The target is the quinol monooxygenase YgiN: MLTPGPNGPVRPMTRAAESGTEVWAVARLKPHEGKLEEFKRAAAKCREATRTRDTGTLRYEIHLSADESECVFIEGYRDVDALLEHNANIGALLPAMLSTGSVSAELFGHFSDEFKTRWQGDPVQFFAPLEAARSSAGA

The starting binder is a nanobody, numbered sequentially along its chain: QVQLVESGGGLVQAEGSLRLSCLVSGDVPSYFSIGWYRQAPGKQREFVARILYDVIISYADSVRGRFTISKDNSKKTLYLQMGSLQPEDTAVYYCRLDGLRTYWGQGTQVTVSS

Folding the sequences together gives this model.
Amino acid sequence: MLTPGPNGPVRPMTRAAESGTEVWAVARLKPHEGKLEEFKRAAAKCREATRTRDTGTLRYEIHLSADESECVFIEGYRDVDALLEHNANIGALLPAMLSTGSVSAELFGHFSDEFKTRWQGDPVQFFAPLEAARSSAGA
Amino acid sequence: QVQLVESGGGLVQAEGSLRLSCLVSGDVPSYFSIGWYRQAPGKQREFVARILYDVIISYADSVRGRFTISKDNSKKTLYLQMGSLQPEDTAVYYCRLDGLRTYWGQGTQVTVSS
């Protein structure tokens, strides 16, 4: 009687899956010619507002390619409401940033069809977690 | 509570034009998107056009080039200028505001006859 069976002490990395509520985003912005410094100033304001106002943001990182031609945002939120809180907190700052370049995003997690309609027509793509046991969306 | 009231719908011949208005009034919450959706008889409500963060304009492919969304913040009014209308544009058109919650207007009927 020495070791656990197949369900032994090794835990899967299921914290995000067990919550079922975390959502993540990767957003990309390619600055227009001559707009990089304006972008950097606007992005700094968004980062500061995120740091001081958000309550459910798990990660908000902004990365530049080596030639600074593309910016990547890595964003994590406790749930969809936290993502919406973030958008509200930086909403007044976003026009200045988003006018500096072309933007697209990939969103990861469980999003309702209603939520997806808020982004219809925008360059936003949705990905659900890979799950083996979840039934398809029935009524 | 915020209220969204659409107007400007009506009957128009194919290839005609209409301009829809949506008056935003009441206790207006913080929001990041305002736009137009439509629902034809027997179909699901579908996206038409949106202004995101006051600067990014998006259109459904079916209306791109024919419809123009705009707004006048001083009048708290969102507009949809619809040109080159076709019978398949016949629908109830709804104003929609998105923030922490989604708000809908009651809709205005647009009917395009052949």

Every structure and every effect on binding described here comes from computation, not from an experiment.

What does Tyr31Phe/Leu100Gln do to the starting nanobody? The pair is predicted to be harmless, with binding about unchanged. It removes a hydroxyl from CDR1 and trades a hydrophobic side chain in CDR3 for a polar amide. Neither version can be placed reliably on the target, so there are no contacts to compare. The starting design remains the template, the best design so far and the one that receives the next mutations.

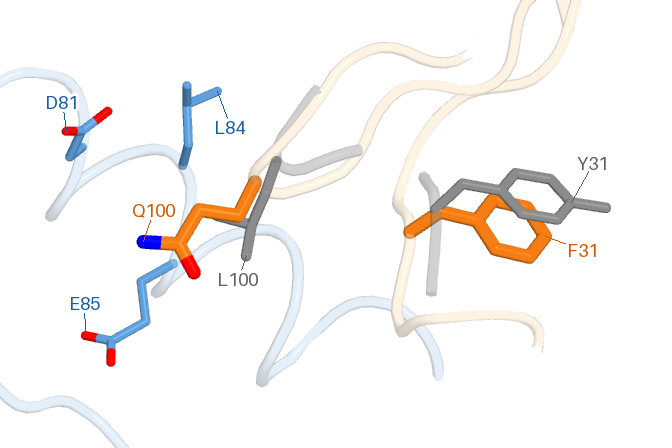
Leu100Gln and Tyr31Phe with target Asp81, Leu84 and Glu85, showing old side chains in gray, new ones in orange and target residues in blue. Here and below, any dashes link polar atoms that lie close in one sampled model; the text goes by what most predictions agree on, which may be fewer bonds.

How does Tyr53Asp/Ser58Pro fare in CDR2? Computed binding goes down, and the template stays. An aromatic ring gives way to a short acid, while proline restricts the backbone. Either could be costly, but with the binding position uncertain both before and after, contacts cannot explain the drop.

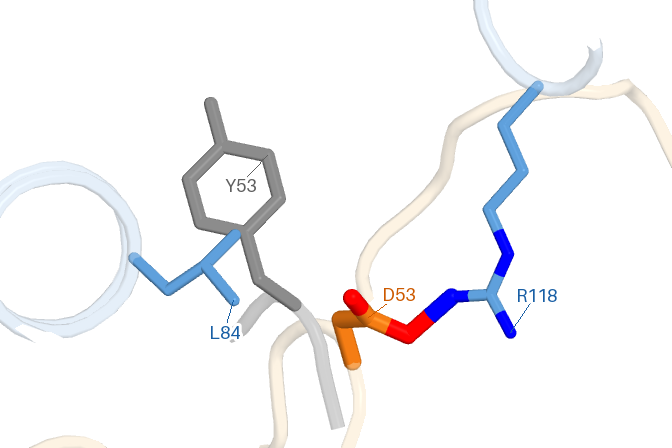
Tyr53Asp with target Leu84 and Arg118, the old binder laid onto the new pose.

What about Thr102Ile on its own? This CDR3 mutation is predicted to be highly advantageous. The nanobody now takes up a well-defined position, with its Ile102 resting against target Glu114 and Arg118. Isoleucine keeps threonine's branched shape but replaces the hydroxyl with hydrocarbon, which probably suits the nonpolar stems of these charged helix residues. Thr102Ile joins the template.

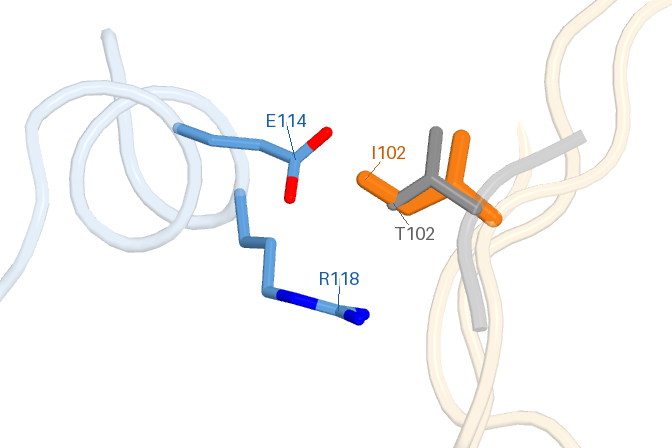
Thr102Ile with target Glu114 and Arg118.

What happens with Asp98Pro/Ile102Phe? Computed binding falls sharply, and both mutations are dropped. In the template, Asp98 forms a salt bridge with target Arg118, and Ile102 lies against that same arginine and target Glu114. The variant has no dependable placement. Proline cannot supply the charge and phenylalanine may be too bulky, though the trial does not separate these effects.

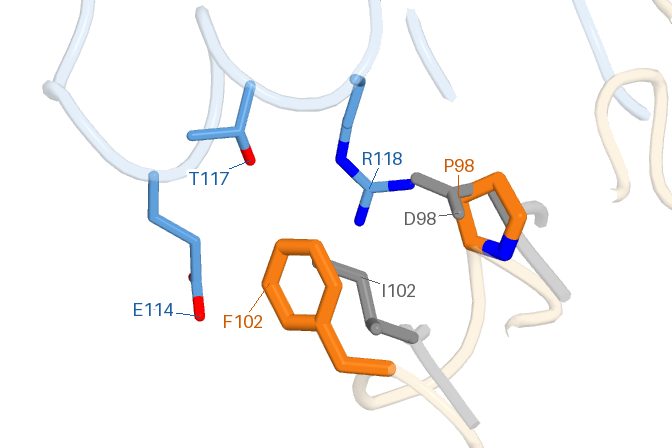
Ile102Phe and Asp98Pro with target Glu114, Thr117 and Arg118, the variant laid onto the earlier design's pose.

Does Ile56Leu/Ile102Thr make a difference? It is predicted to be very harmful, so the template is kept. Binder Leu56 settles against target Leu98, which Ile56 only grazed, and Thr102 hydrogen-bonds to target Arg118 in place of isoleucine's packing. Binder Arg96 gains a salt bridge with target Glu114 but also comes close to the like charge of Arg118. Given the effect of Thr102Ile alone, its reversal is the likeliest cause: new polar contacts need not make up for lost nonpolar packing.

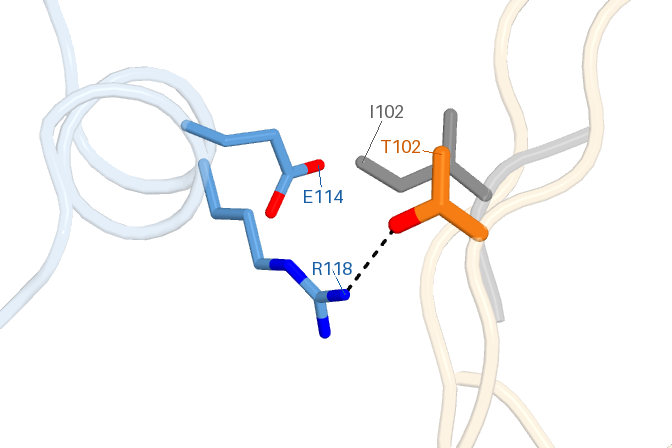
Ile102Thr beside target Glu114 and Arg118.

What if CDR3 takes neighboring tyrosines, through Arg101Tyr/Ile102Tyr? Computed binding goes down steeply, and neither is retained. Binder Arg101 only brushes target Arg118, whereas Ile102 sits firmly against it and Glu114. With the tyrosines, the nanobody no longer docks convincingly. As with phenylalanine, a ring at position 102 may fit poorly, although both aromatic variants carry a second mutation.

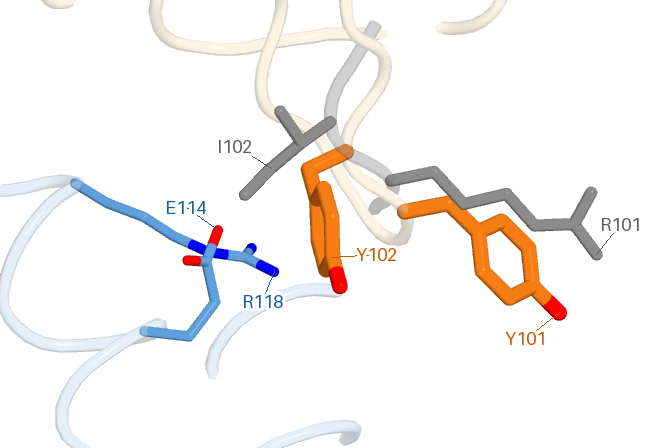
Ile102Tyr and Arg101Tyr with target Glu114 and Arg118.

How does the template respond to Arg50Met/Leu100Ala? The pair is predicted to be severely damaging and is discarded. Arg50, in CDR2, hydrogen-bonds to the target backbone at Thr117, Arg118 and Gln120, leans on Trp119 and forms a salt bridge with Asp122. Methionine offers length without the charge or the hydrogen-bond donors. Alanine, meanwhile, shortens the binder leucine that reaches target Leu84 and Glu85. Either loss could explain why the variant lacks a clear binding position.

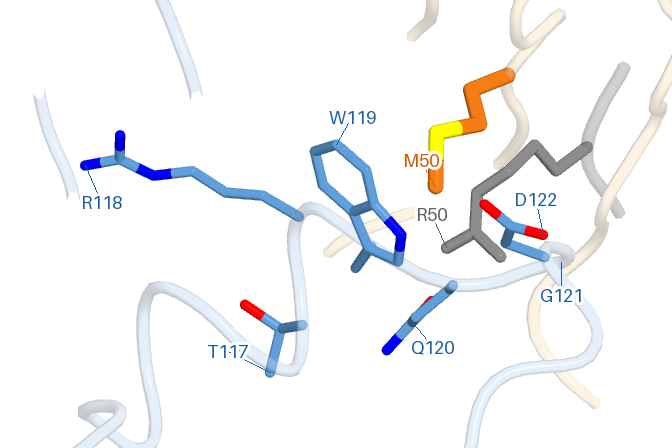
Arg50Met with the target stretch from Thr117 to Asp122.

Where does Tyr53Gly/Gly99Pro lead? To a large drop in computed binding, which leaves the template unchanged. Binder Tyr53 hydrogen-bonds to target Asn87 and covers Leu94, Leu98 and Trp119, while glycine merely skims Leu94, Pro95 and Leu98. Binder Gly99 makes a backbone hydrogen bond to target Arg118 that disappears with proline, a rigid residue with no backbone NH. The binder's Leu52 and Ile56 gain contact with target Leu98, apparently too little to compensate, and its Phe32 loses target Leu84.

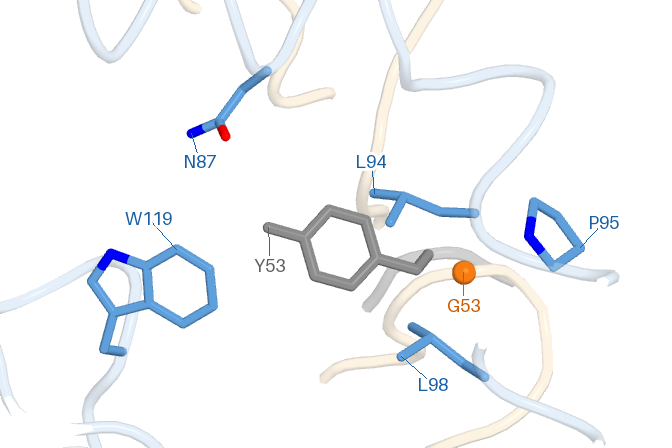
Tyr53Gly with target Asn87, Leu94, Pro95, Leu98 and Trp119.

And Tyr53Thr/Ser58Asn? This combination is predicted to be strongly harmful and is set aside. Threonine puts a small, partly polar side chain where tyrosine covers a hydrophobic patch. Binder Ser58 hydrogen-bonds to target Asp122 and the backbone of Gly121, a close fit that the longer asparagine may disturb. Both explanations are tentative because the variant's placement is uncertain.

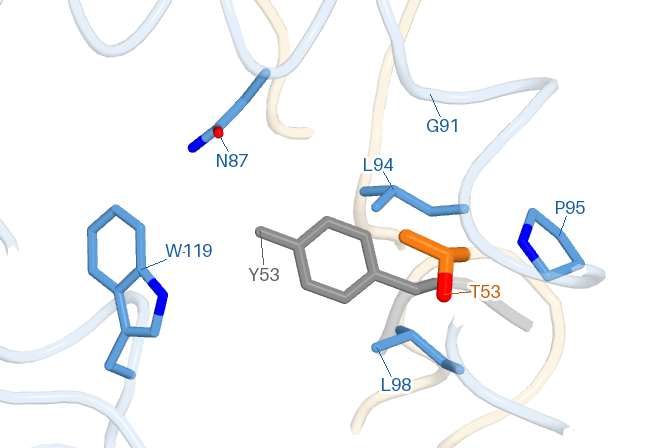
Tyr53Thr with target residues including Asn87, Leu94, Leu98 and Trp119.

What is the effect of Phe32Tyr/Leu100Ile? Computed binding drops a long way, so the template stands. Binder Phe32 nestles against target Leu84, Asn87 and Trp119, and binder Leu100 meets target Leu84 and Glu85. The variant only adds a hydroxyl and shifts a branch point, yet no reliable complex emerges. The fit around target Leu84 may be sensitive to small changes in shape or polarity.

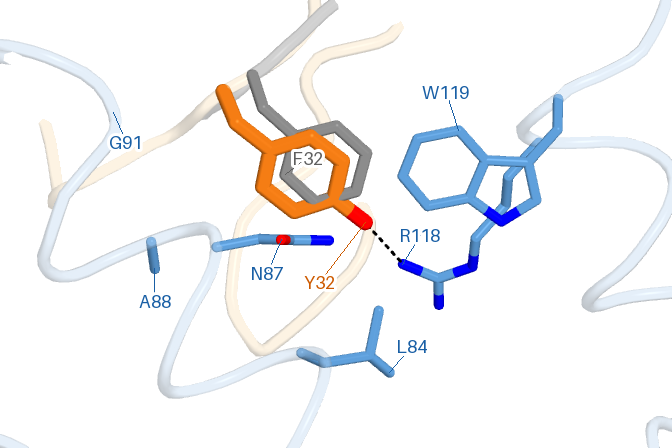
Phe32Tyr with target residues including Leu84, Asn87, Ala88 and Trp119.

What comes of Tyr31Phe/Arg101Lys? The pair is predicted to be helpful, and both mutations enter the template. Binder residue 31 has no consistent target contact with either ring, and Lys101 grazes target Arg118 just as arginine did. Elsewhere, binder Tyr53 gains packing against target Asn87. These contacts do little to explain the gain, and neither mutation can claim it alone.

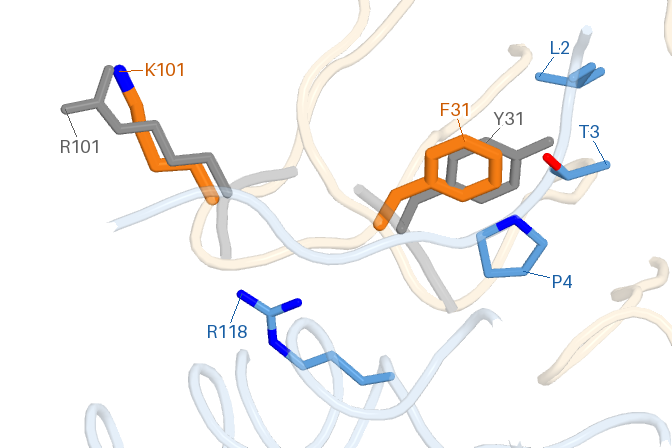
Tyr31Phe and Arg101Lys with target Leu2, Thr3, Pro4 and Arg118.

How does Arg50Tyr/Tyr53Phe compare? It is predicted to be highly damaging and is not carried forward. Tyrosine at position 50 cannot reproduce arginine's salt bridge to target Asp122 or its spread of backbone hydrogen bonds. Phenylalanine at position 53 keeps the ring but lacks the hydroxyl for bonding to target Asn87. The variant has no settled position, plausibly in large part because the arginine is gone.

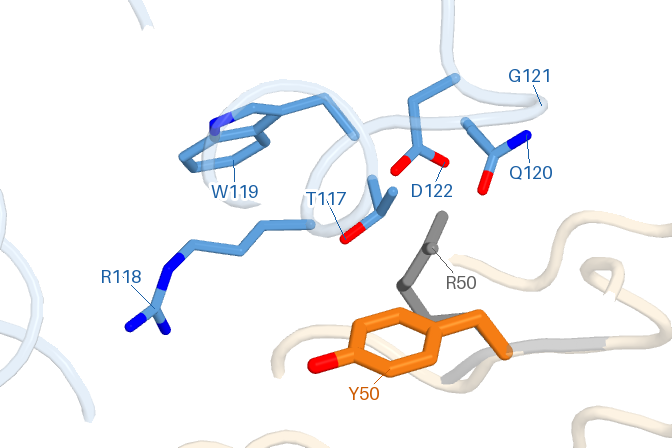
Arg50Tyr with target Thr117 through Asp122, the variant laid onto the earlier design's pose.

What does Pro29Asp/Ser30Asn do in CDR1? Computed binding goes up, making this the new template. Binder Asn30 rests on target Ala88, which serine scarcely reached, while position 29 makes no lasting contact before or after. Binder Phe32 also gains packing on target Ala88 and gives up Arg118, and binder Tyr53 loses its packing on target Asn87. A closer fit to the helix around Ala88 may be the benefit, though removing proline could also let the loop adjust.

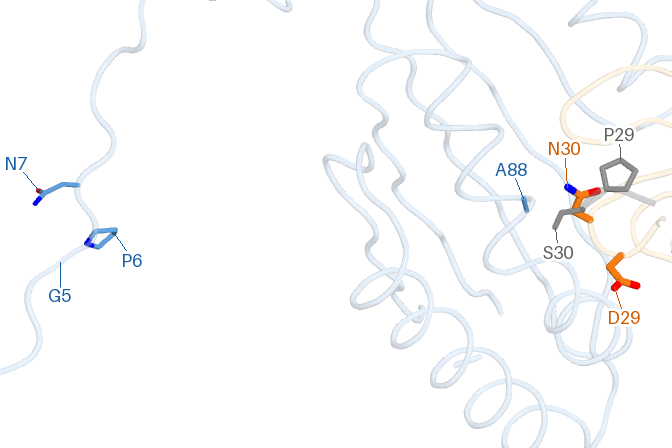
Ser30Asn and Pro29Asp with target Gly5, Pro6, Asn7 and Ala88.

What follows from Tyr53Val/Leu100Tyr? The pair is predicted to be advantageous, and the template takes both. Binder Val53 sits on target Leu94 and Pro95, giving up tyrosine's contacts with Asn87, Leu98 and Trp119. Binder Tyr100 keeps leucine's contact with target Leu84, loses Ala88 and adds a backbone hydrogen bond to Arg118.

CDR1 rearranges too: its Phe31 now meets target Asn87 and Gly91, its Asn30 meets Gly91, and its Phe32 leaves target Leu84, Asn87 and Ala88. Valine may suit the hydrophobic patch better than aspartate, glycine or threonine, but each comes with a different partner mutation, so the credit cannot be assigned.

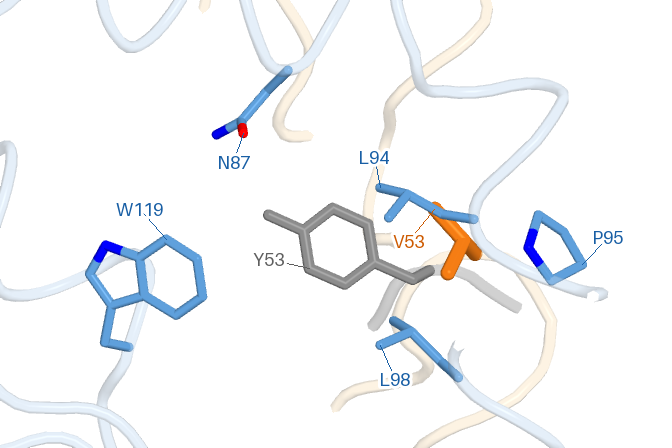
Tyr53Val with target Asn87, Leu94, Pro95, Leu98 and Trp119.

How does Arg50Trp/Tyr100Leu turn out? Computed binding goes down heavily, and the template is unchanged. Tryptophan removes the charge that pairs with target Asp122, leucine replaces the tyrosine contacting target Leu84 and Arg118, and the nanobody can no longer be placed with confidence. Since earlier templates dock well with Leu100, losing Arg50 is the more probable cause.

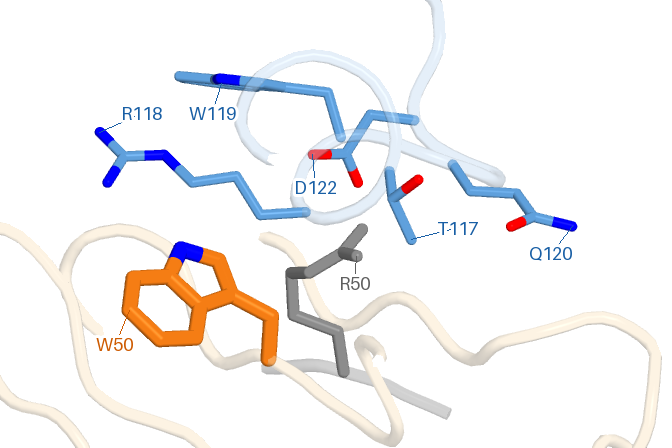
Arg50Trp with target Thr117, Arg118, Trp119, Gln120 and Asp122.

The best design overall carries Pro29Asp/Ser30Asn/Tyr31Phe/Tyr53Val/Leu100Tyr/Arg101Lys/Thr102Ile. It has a confidently modelled interface and is predicted to bind far better than the starting nanobody.

Its sequence is: QVQLVESGGGLVQAEGSLRLSCLVSGDVDNFFSIGWYRQAPGKQREFVARILVDVIISYADSVRGRFTISKDNSKKTLYLQMGSLQPEDTAVYYCRLDGYKIYWGQGTQVTVSS

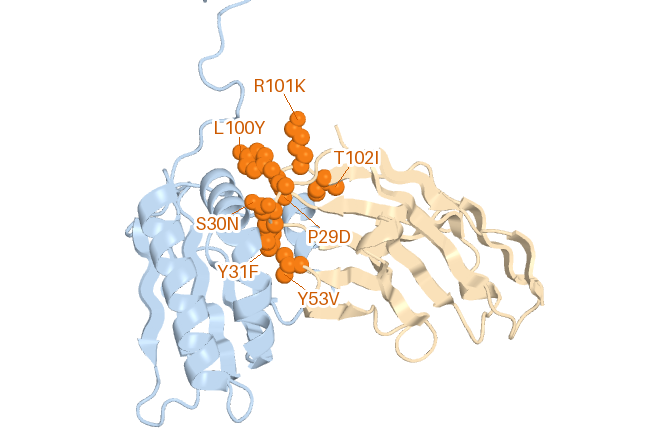
The whole final complex, with the target in pale blue, the binder in pale orange and side chains that differ from the start as orange spheres.

So what does YgiN want from a binder? The predictions favor a branched, nonpolar side chain at position 102, lying against target Glu114 and Arg118. Isoleucine there is the only mutation whose benefit is isolated. They also favor arginine at position 50, which pairs with target Asp122, rests on Trp119 and bonds to the nearby backbone. Polar contacts surround this core, from binder Ser58 to target Asp122, from binder Tyr37 and Arg96 to target Thr117, and from the backbone of binder Gly99 and Tyr100 to target Arg118.

Along the target's helical surface from Leu84 to Ser99, the predictions favor mostly hydrophobic cover, supplied by binder Phe31, Val53, Val55 and Tyr100, with Asn30 alongside. Side-chain size is more negotiable here, since a smaller residue at 53 works together with a larger one at 100.

The predictions argue against methionine or an aromatic residue at binder position 50, threonine or a ring at 102, and glycine or a small polar residue at 53. Proline at 58, 98 or 99 and tyrosine at 32 also appear only in designs with lower computed binding. Apart from threonine at 102, these warnings rest on paired mutations, so they are firmest where several trials agree.